# Changing an antibody's contacts with a DUF2513 domain, one variant at a time

The target is a DUF2513 domain-containing protein from *Oceanithermus* sp.

Target sequence: MELDWELFNSILKRVESMPPGDWLQLDDPLEVEHALLLRDGGLVELLDVSTHDGKAVVIKRLTLQGHNYLNHIRNETVYRKLKEYVAQSGGRFAFDVILALAKKYALGLMS

Starting antibody Fv, with heavy (H:) and light (L:) chains each numbered sequentially as shown: VH: EVQLVESGGGLVQPGGSLRLSCAASGFTFSDYEMSWVRQAPGKGLEWVSVIFPTGSTNYADSVKGRFTISRHNSKNTLYLQMNSLRAEDTAVYYCARLENNLNVWGQGTTVTVSS VL: DIVMTQSPSFLSASVGDRVTITCRASQGIRKFQLAWYQQKPGKAPKLLIYAASKLKSGVPSRFSGSGSGTEFTLTISSLQPEDFATYYCQQRNVGGRYTFGQGTKLEIK

This is the structural model for those sequences.
Amino acid sequence: MELDWELFNSILKRVESMPPGDWLQLDDPLEVEHALLLRDGGLVELLDVSTHDGKAVVIKRLTLQGHNYLNHIRNETVYRKLKEYVAQSGGRFAFDVILALAKKYALGLMS
Amino acid sequence: EVQLVESGGGLVQPGGSLRLSCAASGFTFSDYEMSWVRQAPGKGLEWVSVIFPTGSTNYADSVKGRFTISRHNSKNTLYLQMNSLRAEDTAVYYCARLENNLNVWGQGTTVTVSS
Amino acid sequence: DIVMTQSPSFLSASVGDRVTITCRASQGIRKFQLAWYQQKPGKAPKLLIYAASKLKSGVPSRFSGSGSGTEFTLTISSLQPEDFATYYCQQRNVGGRYTFGQGTKLEIK
């Protein structure tokens, strides 16, 4: 399964748009796999709510790291630089590298 | 302000085809799953189809194989291609984002399938 | 698909009454799967309650939802003139597959 950087961002933005205490249910197979990777990367907290009818997750909240990442990529310069990195990687990127680059690019704009 | 505006409804003969459109504005359309829901005259609500941000789709059994949901993210537009129409497809068709507290519906567009 | 059955199908009540509408699912569902809608003639449905008991922003507190498993209820604690409408329960299953109850028409007595 190929990782989709924009799908990671889309899921995180949807979670952010919800009031505290709300949940985001995902039950498209590709969305579920991306959500599980976001949890493994420390960006969201989620619960597996799979049934006999299929796989599903409920994302409870963004972590602090998830919020910080979204704040960094809101800057269009940071976002475009990350997009270039992802494109140059041929879709073979590490998400922990994405997080580090987002912080690096954001800090560079402060100077 | 978030808005959904359906269009493309009309009168069509049984066996005919029709394409519905839904123009979305005020939110990042590509981030959200989108649904079609219909309501036959004097009847209740019936979910028709969903399309996910990934492009994956699902359909109600009553329309599977005849209807195709699609989206054009750069145009912020949702579509429903309806083929092999039957009298029981006569309804108001709503475009909707069924996202908990972010729930929003269009005004609906009317499809009438009659000889 | 999960069949949602509402009772009663029709209800007549007076302003100030306490009203309860029941929705029964053909199999057990989680609370986060269940929503309630209000619809007035000629209008699109409006979400009242999601996740069985959470009020959508802007919905009056006289509306409440409860239940679990196969049985869920919508309660209006003191009926107002603007509450006369048709009410639908809805569930979402895996794959974004929704089903609605058949509706409950609430009319003024």
């Amino acid at each position: 399964m190929e990782l989709d950087w924009e799908l990671f961002n889309s899921i995180l933005k949807r979670v952010e748009s919800m009031p505290p205490g709300d949940w985001l249910q995902l039950d498209d197979p590709l969305e579920v796999e991306h959500a599980l990777l976001l949890r493994d990367g420390g960006l969201v907290e989620l619960l597996d709510v799979s049934t006999h009818d299929g796989k599903a997750v409920v994302i409870k909240r963004l972590t602090l790291q998830g919020h910080n990442y979204l704040n960094h990529i809101r800057n269009e310069t940071v976002y475009r630089k990350l997009k270039e990195y992802v494109a140059q990687s041929g879709g073979r990127f590490a998400f922990d590298v994405i997080l580090a680059l987002a912080k690096k690019y954001a800090l560079g704009l402060m100077s | 302000e978030v808005q959904l505006v359906e269009s493309g409804g009309g009168l069509v003969q049984p066996g005919g085809s029709l394409r519905l459109s839904c123009a979305a504005s005020g939110f990042t359309f590509s981030d959200y799953e989108m649904s079609w829901v219909r309501q036959a005259p004097g009847k209740g609500l019936e979910w028709v189809s969903v399309i996910f941000p990934t492009g994956s789709t699902n359909y109600a059994d009553s329309v599977k194989g005849r209807f195709t949901i699609s989206r054009h993210n750069s145009k912020n537009t949702l579509y429903l291609q309806m083929n092999s129409l039957r009298a029981e497809d006569t309804a108001v068709y709503y475009c909707a984002r069924l996202e908990n507290n972010l729930n929003v519906w269009g005004q609906g567009t009317t499809v009438t399938v009659s000889s | 698909d999960i069949v949602m059955t509402q009772s009663p199908s029709f209800l007549s009540a007076s302003v100030g009454d306490r009203v309860t509408i029941t929705c029964r699912a053909s199999q057990g569902i989680r609370k986060f799967q269940l929503a309630w809608y209000q619809q007035k003639p000629g209008k699109a449905p409006k979400l009242l309650i999601y996740a069985a008991s959470k009020l959508k922003s802007g919905v009056p507190s006289r509306f409440s939802g409860s239940g679990s498993g196969t049985e869920f209820t919508l309660t209006i604690s003191s009926l107002q003139p603007e509450d006369f409408a048709t009410y639908y329960c809805q569930q979402r299953n895996v794959g974004g597959r929704y089903t609605f109850g058949q509706g409950t028409k609430l009319e003024i007595k």

Every structure here is a computed model, and every reported effect on binding comes from a computational interface score, not from an experiment.

## L:Arg30→His with L:Phe32→Tyr

The binder with L:Arg30→His and L:Phe32→Tyr was predicted to underperform the parent sequence by a wide margin. Both residues sit in CDR-L1. L:Arg30 had only grazed the target's Leu47 and Val49, and histidine kept just a light touch on Val49. L:Phe32 had packed against the target's Trp23, Gln25, Val49 and Val58, whereas tyrosine kept only Trp23 and Val58. Tyrosine's polar hydroxyl may suit this mostly hydrophobic patch less well, though the pair doesn't show which substitution cost more. The parent sequence stayed unchanged.

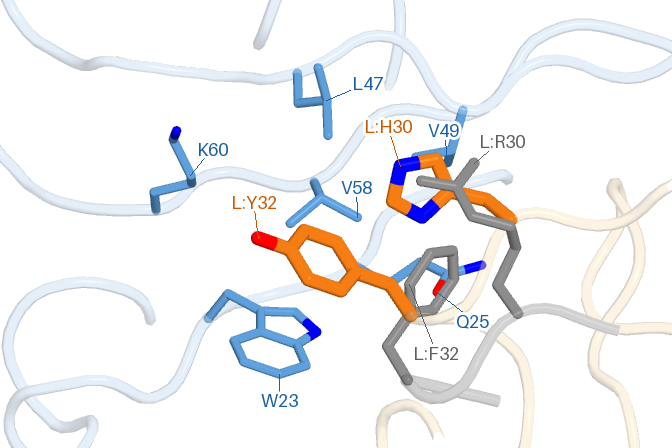
L:Arg30→His and L:Phe32→Tyr, with the old side chains in gray, the new ones in orange and the target's Trp23, Gln25, Leu47, Val49, Val58 and Lys60 in blue. Dashes in these pictures mark polar contacts in a single prediction; the text follows the consensus of the predictions, so the two can differ.

## L:Gln33→Asn with L:Val94→Ala

The L:Gln33→Asn, L:Val94→Ala variant looked like a worse binder than the parent sequence in the predictions. In CDR-L1, L:Gln33 had no steady target contact, and asparagine gained a hydrogen bond to the target's Gln25. In CDR-L3, L:Val94 had packed on Asp27, Asp53 and Gly54 of the target, but the smaller alanine only brushed the two aspartates. That lost packing may have outweighed the new hydrogen bond. Elsewhere, H:Glu33 lost its salt bridge with the target's Arg14, and L:Phe32 lost its packing on Val58. Neither substitution was kept.

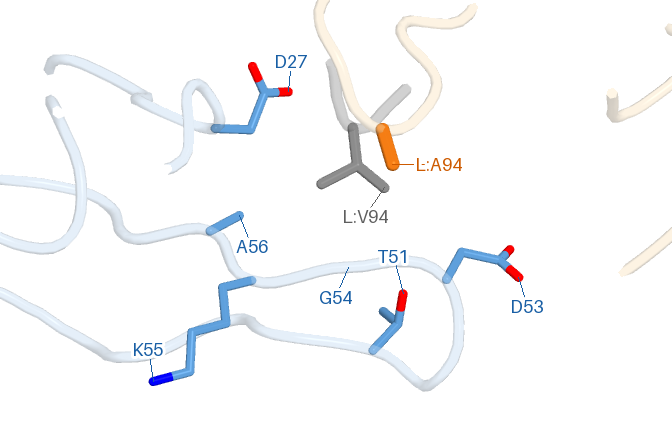
L:Val94→Ala beside the target's Asp27, Thr51, Asp53, Gly54, Lys55 and Ala56.

## L:Phe32→Tyr with L:Ser53→Asp

Together, L:Phe32→Tyr and L:Ser53→Asp were predicted to weaken binding. This time the CDR-L1 tyrosine kept its packing on the target's Gln25, Val49 and Val58 but lost Trp23. L:Ser53, in CDR-L2, made no steady target contact either before or after it became aspartate. Two polar contacts also disappeared elsewhere: the salt bridge from H:Glu33 to the target's Arg14, and the hydrogen bond from L:Lys54 to the backbone of Gly21. Less aromatic packing on Trp23 is a plausible part of the cost, but the substitutions weren't separated. The parent sequence again carried forward.

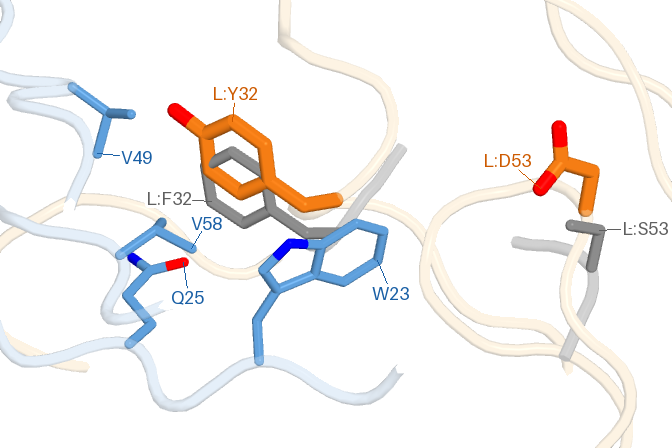
L:Phe32→Tyr and L:Ser53→Asp, drawn with the target's Trp23, Gln25, Val49 and Val58.

## H:Ser30→Gln with H:Pro53→Asp

H:Ser30→Gln and H:Pro53→Asp are worth a look, because the pair was predicted to impair binding to the target severely. H:Ser30, in CDR-H1, had made slight contact with the target's Ser10. H:Pro53, in CDR-H2, had packed on Glu31. The model couldn't place either new side chain reliably, so their contacts can't be described. Aspartate would bring a negative charge towards the target's negatively charged Glu31, which may have contributed. Both substitutions were dropped.

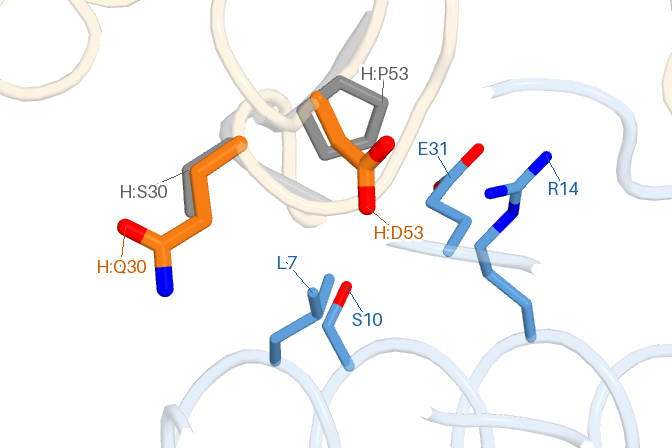
H:Ser30→Gln and H:Pro53→Asp, with the variant laid onto the earlier design's pose near the target's Leu7, Ser10, Arg14 and Glu31.

## H:Tyr32→Trp with H:Leu102→His

In the model, H:Tyr32→Trp and H:Leu102→His rendered the binder stickier toward the target, a clear predicted gain. H:Tyr32, in CDR-H1, had packed on the target's Arg14. Tryptophan kept that contact and added Met18. H:Leu102, in CDR-H3, had only grazed Ser17, while histidine packed on both Ser17 and Met18. The gain came even though H:Glu33 and H:Glu99 each lost a salt bridge with Arg14. Broader packing around Met18 may have compensated, but credit can't be divided between the two substitutions. Both were carried into the new parent sequence.

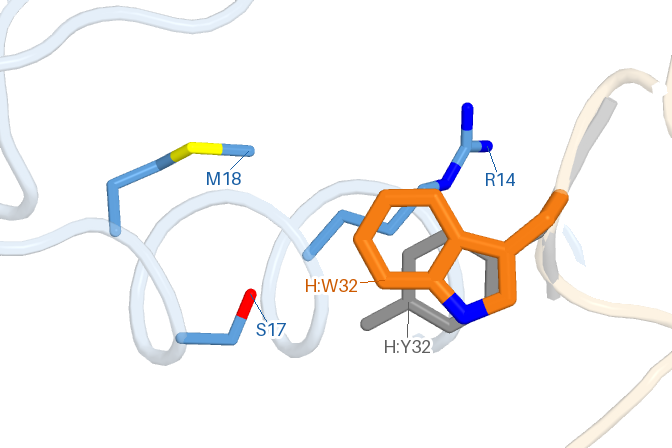
H:Tyr32→Trp beside the target's Arg14, Ser17 and Met18.

## H:Trp32→Tyr with L:Val94→Leu

Should the binder carry H:Trp32→Tyr and L:Val94→Leu, its affinity for the target would be expected to fall sharply. Restoring tyrosine in CDR-H1 gave up the packing on the target's Met18, while keeping Arg14 and gaining a hydrogen bond to Ser17. In CDR-L3, leucine packed on Asp53 and Gly54 just as valine had. Two other contacts vanished: the salt bridge between L:Lys54 and the target's Asp22, and the hydrogen bond from L:Asn93 to Asp53. Losing tryptophan's larger aromatic surface may have mattered, but leucine's share is unknown. The parent sequence kept H:Trp32 and L:Val94.

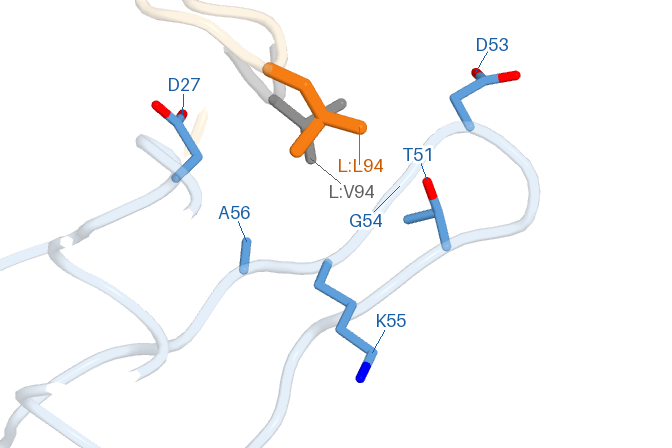
L:Val94→Leu beside the target's Asp27, Thr51, Asp53, Gly54, Lys55 and Ala56.

## H:Trp32→Tyr with L:Phe32→Tyr

The binder with H:Trp32→Tyr and L:Phe32→Tyr was predicted to underperform the parent sequence by a large margin. The whole antibody settled in a different pose. H:Tyr32 now packed on and hydrogen-bonded to the target's His52, rather than packing on Arg14 and Met18. L:Tyr32 hydrogen-bonded to Asp27 in place of L:Phe32's packing on Trp23, Gln25, Val49 and Val58. Replacing two hydrophobic anchors with more polar tyrosines may have made the original pose less favorable. Neither substitution was kept.

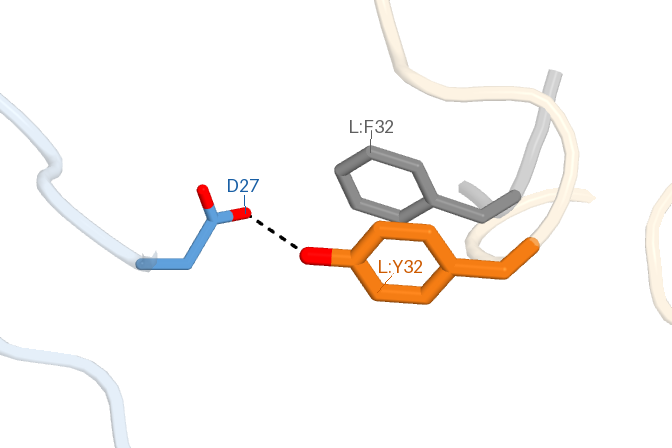
L:Phe32→Tyr near the target's Asp27, with the old binder laid onto the new pose.

## L:Gln33→Asn with L:Asn93→Trp

The L:Gln33→Asn, L:Asn93→Trp variant looked like a better binder than the parent sequence in the predictions. In CDR-L1, asparagine now only brushed the target's Gln25, where glutamine had made no steady contact. In CDR-L3, L:Asn93 had hydrogen-bonded to Asp53, and tryptophan replaced that bond with slight touches on Asp27 and Asp53. These contacts don't explain the improvement, and the pair leaves its source open. Both L:Asn33 and L:Trp93 were carried forward.

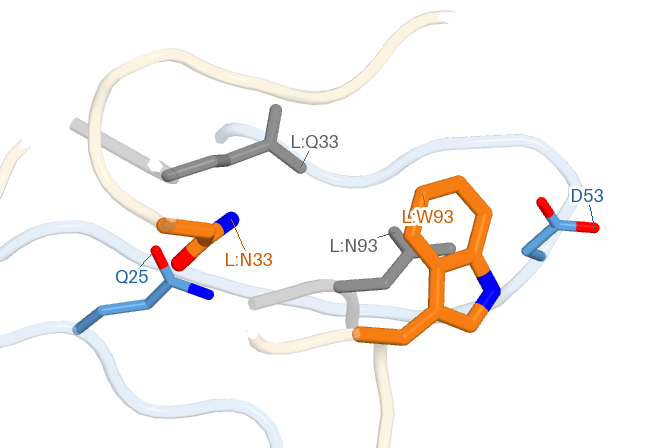
L:Gln33→Asn and L:Asn93→Trp, drawn with the target's Gln25 and Asp53.

## L:Ala52→Val with L:Trp93→Ser

Together, L:Ala52→Val and L:Trp93→Ser were predicted to improve binding. Position 52, in CDR-L2, had no steady target contact with either side chain. In CDR-L3, the small serine kept only a slight touch on the target's Asp27, giving up tryptophan's touch on Asp53. The gains lay elsewhere: H:Glu99 packed on Met18, L:Asn33 hydrogen-bonded to Gln25, and the backbone of L:Gly95 hydrogen-bonded to Asp27. H:Glu33 also no longer sat close to the like-charged Glu31, although L:Lys54 lost its hydrogen bond to the backbone of Gly21. A less bulky residue 93 may have let neighboring loops settle better, but that is only an inference. Both substitutions joined the parent sequence.

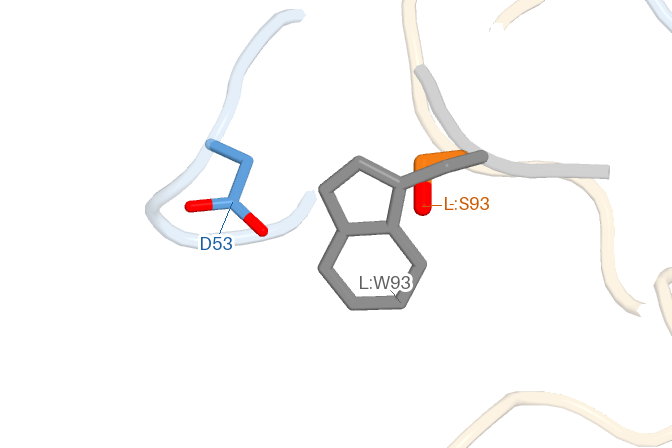
L:Trp93→Ser beside the target's Asp53.

## H:Pro53→His with L:Arg30→Ala

H:Pro53→His and L:Arg30→Ala are worth a look, because together they were predicted to impair binding to the target strongly. In CDR-H2, proline had packed on the target's Glu31, and histidine packed on Leu7 instead. In CDR-L1, L:Arg30 had by now formed a hydrogen bond to the backbone of Val49 and packed on that residue. Alanine, too short and nonpolar to replace those interactions, made no steady contact. L:Phe32 gained packing on Val49, and L:Lys54 exchanged its salt bridge with Asp22 for a hydrogen bond to the backbone of Gly21. The parent sequence kept H:Pro53 and L:Arg30.

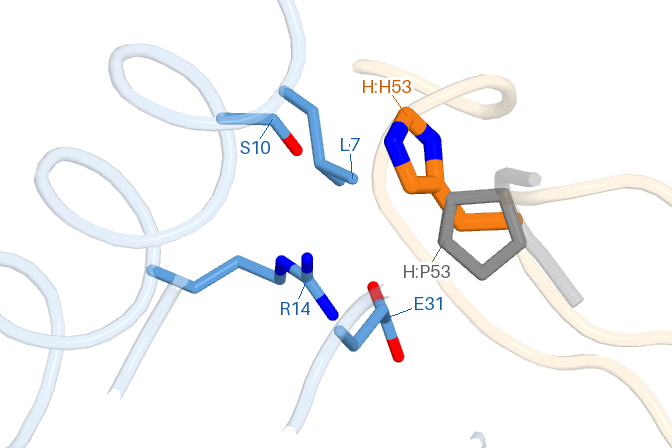
H:Pro53→His beside the target's Leu7, Ser10, Arg14 and Glu31.

## H:Glu99→Arg with L:Gly96→Leu

In the model, H:Glu99→Arg and L:Gly96→Leu rendered the binder much less sticky toward the target. Both sit in the third CDR of their chains. H:Glu99 had packed on the target's Met18, while arginine reached the backbone of Gln25 with a hydrogen bond. L:Gly96 had barely met Asp27, and leucine packed on Asp27 and Asp28. Those local gains came with the loss of H:Trp32's packing on Met18 and the backbone hydrogen bond from L:Gly95 to Asp27. Disturbing these neighbors may have cost more than the new contacts returned. Neither substitution was retained.

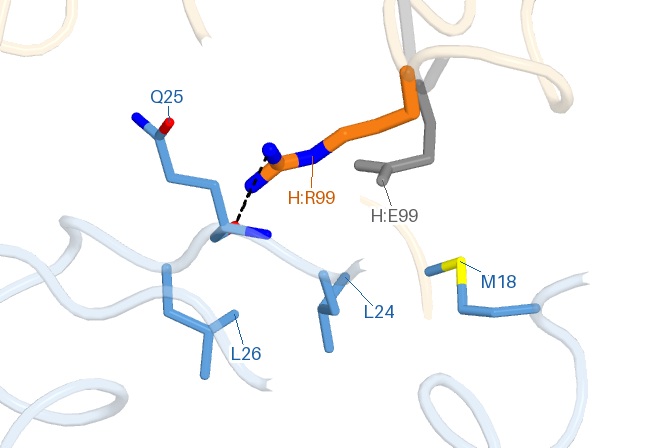
H:Glu99→Arg beside the target's Met18, Leu24, Gln25 and Leu26.

## H:Trp32→Gly with H:Ser56→Gly

Should the binder carry H:Trp32→Gly and H:Ser56→Gly, its affinity for the target would be expected to fall sharply. The antibody took up a different pose. In CDR-H1, tryptophan's packing on the target's Arg14 and Met18 gave way to a faint touch on His52. In CDR-H2, H:Ser56 lost its hydrogen bond to Asp28, leaving glycine just grazing Leu47. Glycine has no side chain to supply either the aromatic packing or the polar contact, a likely reason for the drop. Both original residues stayed.

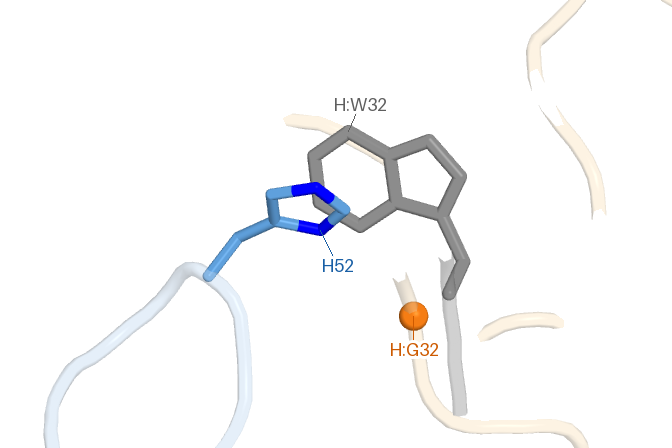
H:Trp32→Gly near the target's His52, with the old binder laid onto the new pose.

## L:Phe32→His with L:Lys54→Leu

The binder with L:Phe32→His and L:Lys54→Leu was predicted to underperform the parent sequence. In CDR-L1, histidine still packed on the target's Trp23 and Val58, as phenylalanine had. In CDR-L2, leucine kept the packing on Trp23 but lost lysine's salt bridge with Asp22. Removing the positive charge beside that aspartate is a reasonable explanation, though histidine's contribution can't be ruled out. The parent sequence remained as it was.

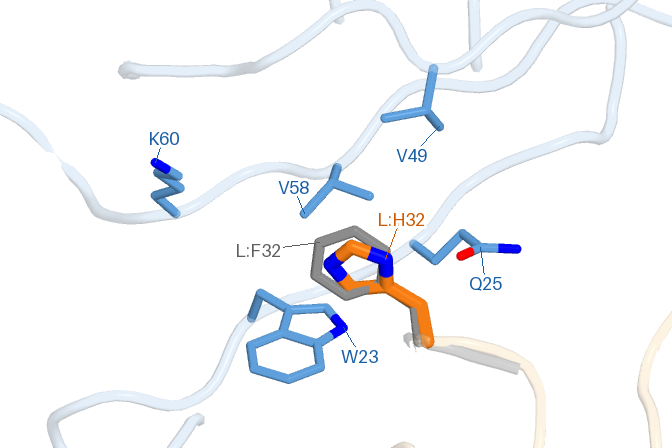
L:Phe32→His beside the target's Trp23, Gln25, Val49, Val58 and Lys60.

## H:Ser56→Trp with L:Gly96→Tyr

The H:Ser56→Trp, L:Gly96→Tyr variant looked like a far worse binder than the parent sequence in the predictions. The antibody shifted to another pose. In CDR-H2, H:Ser56 exchanged its hydrogen bond to the target's Asp28 for tryptophan packing on Ala87 and Gln88. In CDR-L3, L:Gly96 had grazed Asp27, whereas tyrosine packed on Lys83 and Ala87. Two large side chains in place of small ones may not have fitted the original interface. Neither was kept.

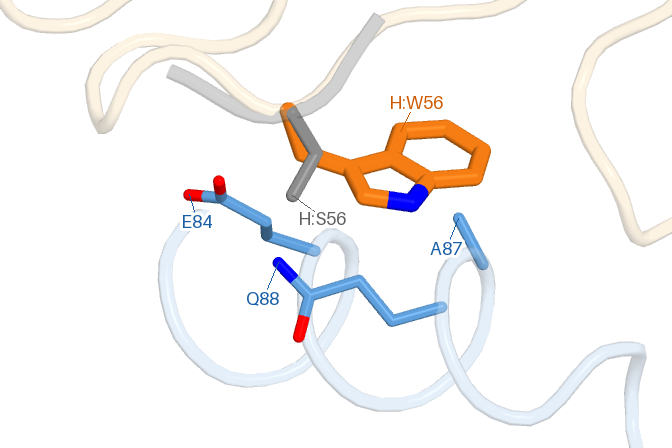
H:Ser56→Trp beside the target's Glu84, Ala87 and Gln88, with the old binder laid onto the new pose.

## L:Gln27→Glu with L:Asn33→Ile

Together, L:Gln27→Glu and L:Asn33→Ile were predicted to have almost no effect on binding. Both positions are in CDR-L1. L:Gln27 had grazed the target's Asp53, and glutamate grazed His52. L:Asn33 lost its hydrogen bond to Gln25, since isoleucine's nonpolar side chain can only brush it. L:Phe32 gained packing on Val49 and L:Lys54 a hydrogen bond to the backbone of Gly21, but H:Trp32 and H:Glu99 both lost packing on Met18. These mixed changes may have balanced out. With no predicted advantage, the parent sequence was kept.

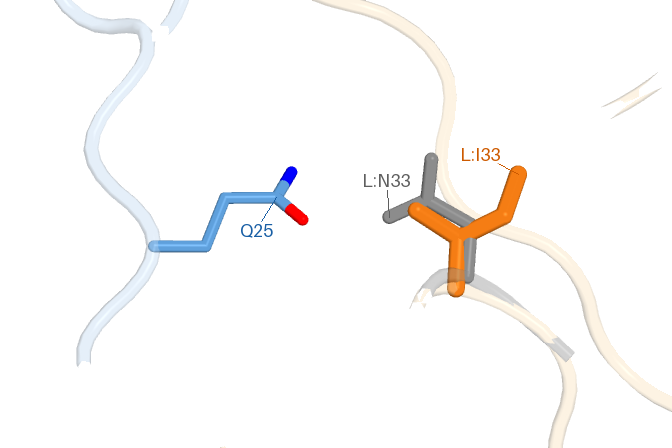
L:Asn33→Ile beside the target's Gln25.

The best design overall was therefore the parent sequence carrying H:Trp32, H:His102, L:Asn33, L:Val52 and L:Ser93, predicted to bind far better than the starting antibody.

Final antibody Fv: VH: EVQLVESGGGLVQPGGSLRLSCAASGFTFSDWEMSWVRQAPGKGLEWVSVIFPTGSTNYADSVKGRFTISRHNSKNTLYLQMNSLRAEDTAVYYCARLENNHNVWGQGTTVTVSS VL: DIVMTQSPSFLSASVGDRVTITCRASQGIRKFNLAWYQQKPGKAPKLLIYAVSKLKSGVPSRFSGSGSGTEFTLTISSLQPEDFATYYCQQRSVGGRYTFGQGTKLEIK

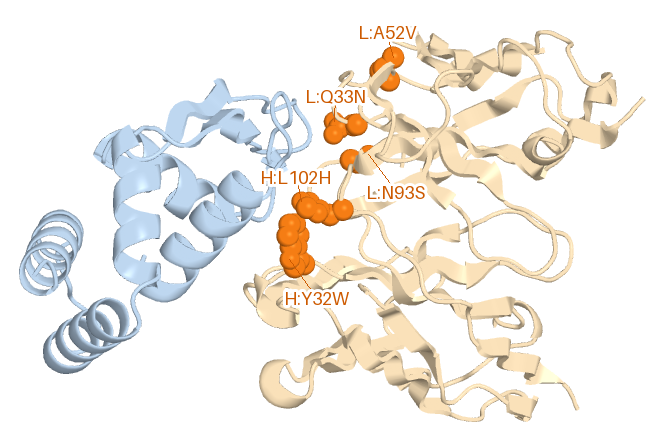
The whole final complex, with the target in pale blue, the binder in pale orange and the side chains that differ from the start as orange spheres.

## What this target wants from a binder

On the heavy chain, the predictions favor a large aromatic at H:32, with tryptophan packing on the target's Arg14 and Met18. Every variant that replaced this tryptophan fared far worse, though always alongside another substitution. Histidine at H:102 complements it at Ser17 and Met18. In CDR-H2, they favor keeping the compact H:Pro53 against Glu31 and the small, polar H:Ser56 near Asp28.

On the light chain, phenylalanine at L:32 is the favored partner for Trp23 and Val58. Tyrosine and histidine there appeared only in weaker variants. Positive charge suits the acidic stretch: L:Lys54 pairs with Asp22 and L:Arg92 with Asp27. L:Arg30 adds contact at Val49, and L:Val94 packs on Asp53 and Gly54. L:33 looks more tolerant, since losing its hydrogen bond to Gln25 brought no clear penalty.

The predictions advise against acidic side chains facing Glu31, bulk in place of H:Ser56 or L:Gly96, and arginine at H:99. Because substitutions were tested in pairs, these remain tendencies rather than isolated effects. The gains involving L:93 are also not explained by its own contacts.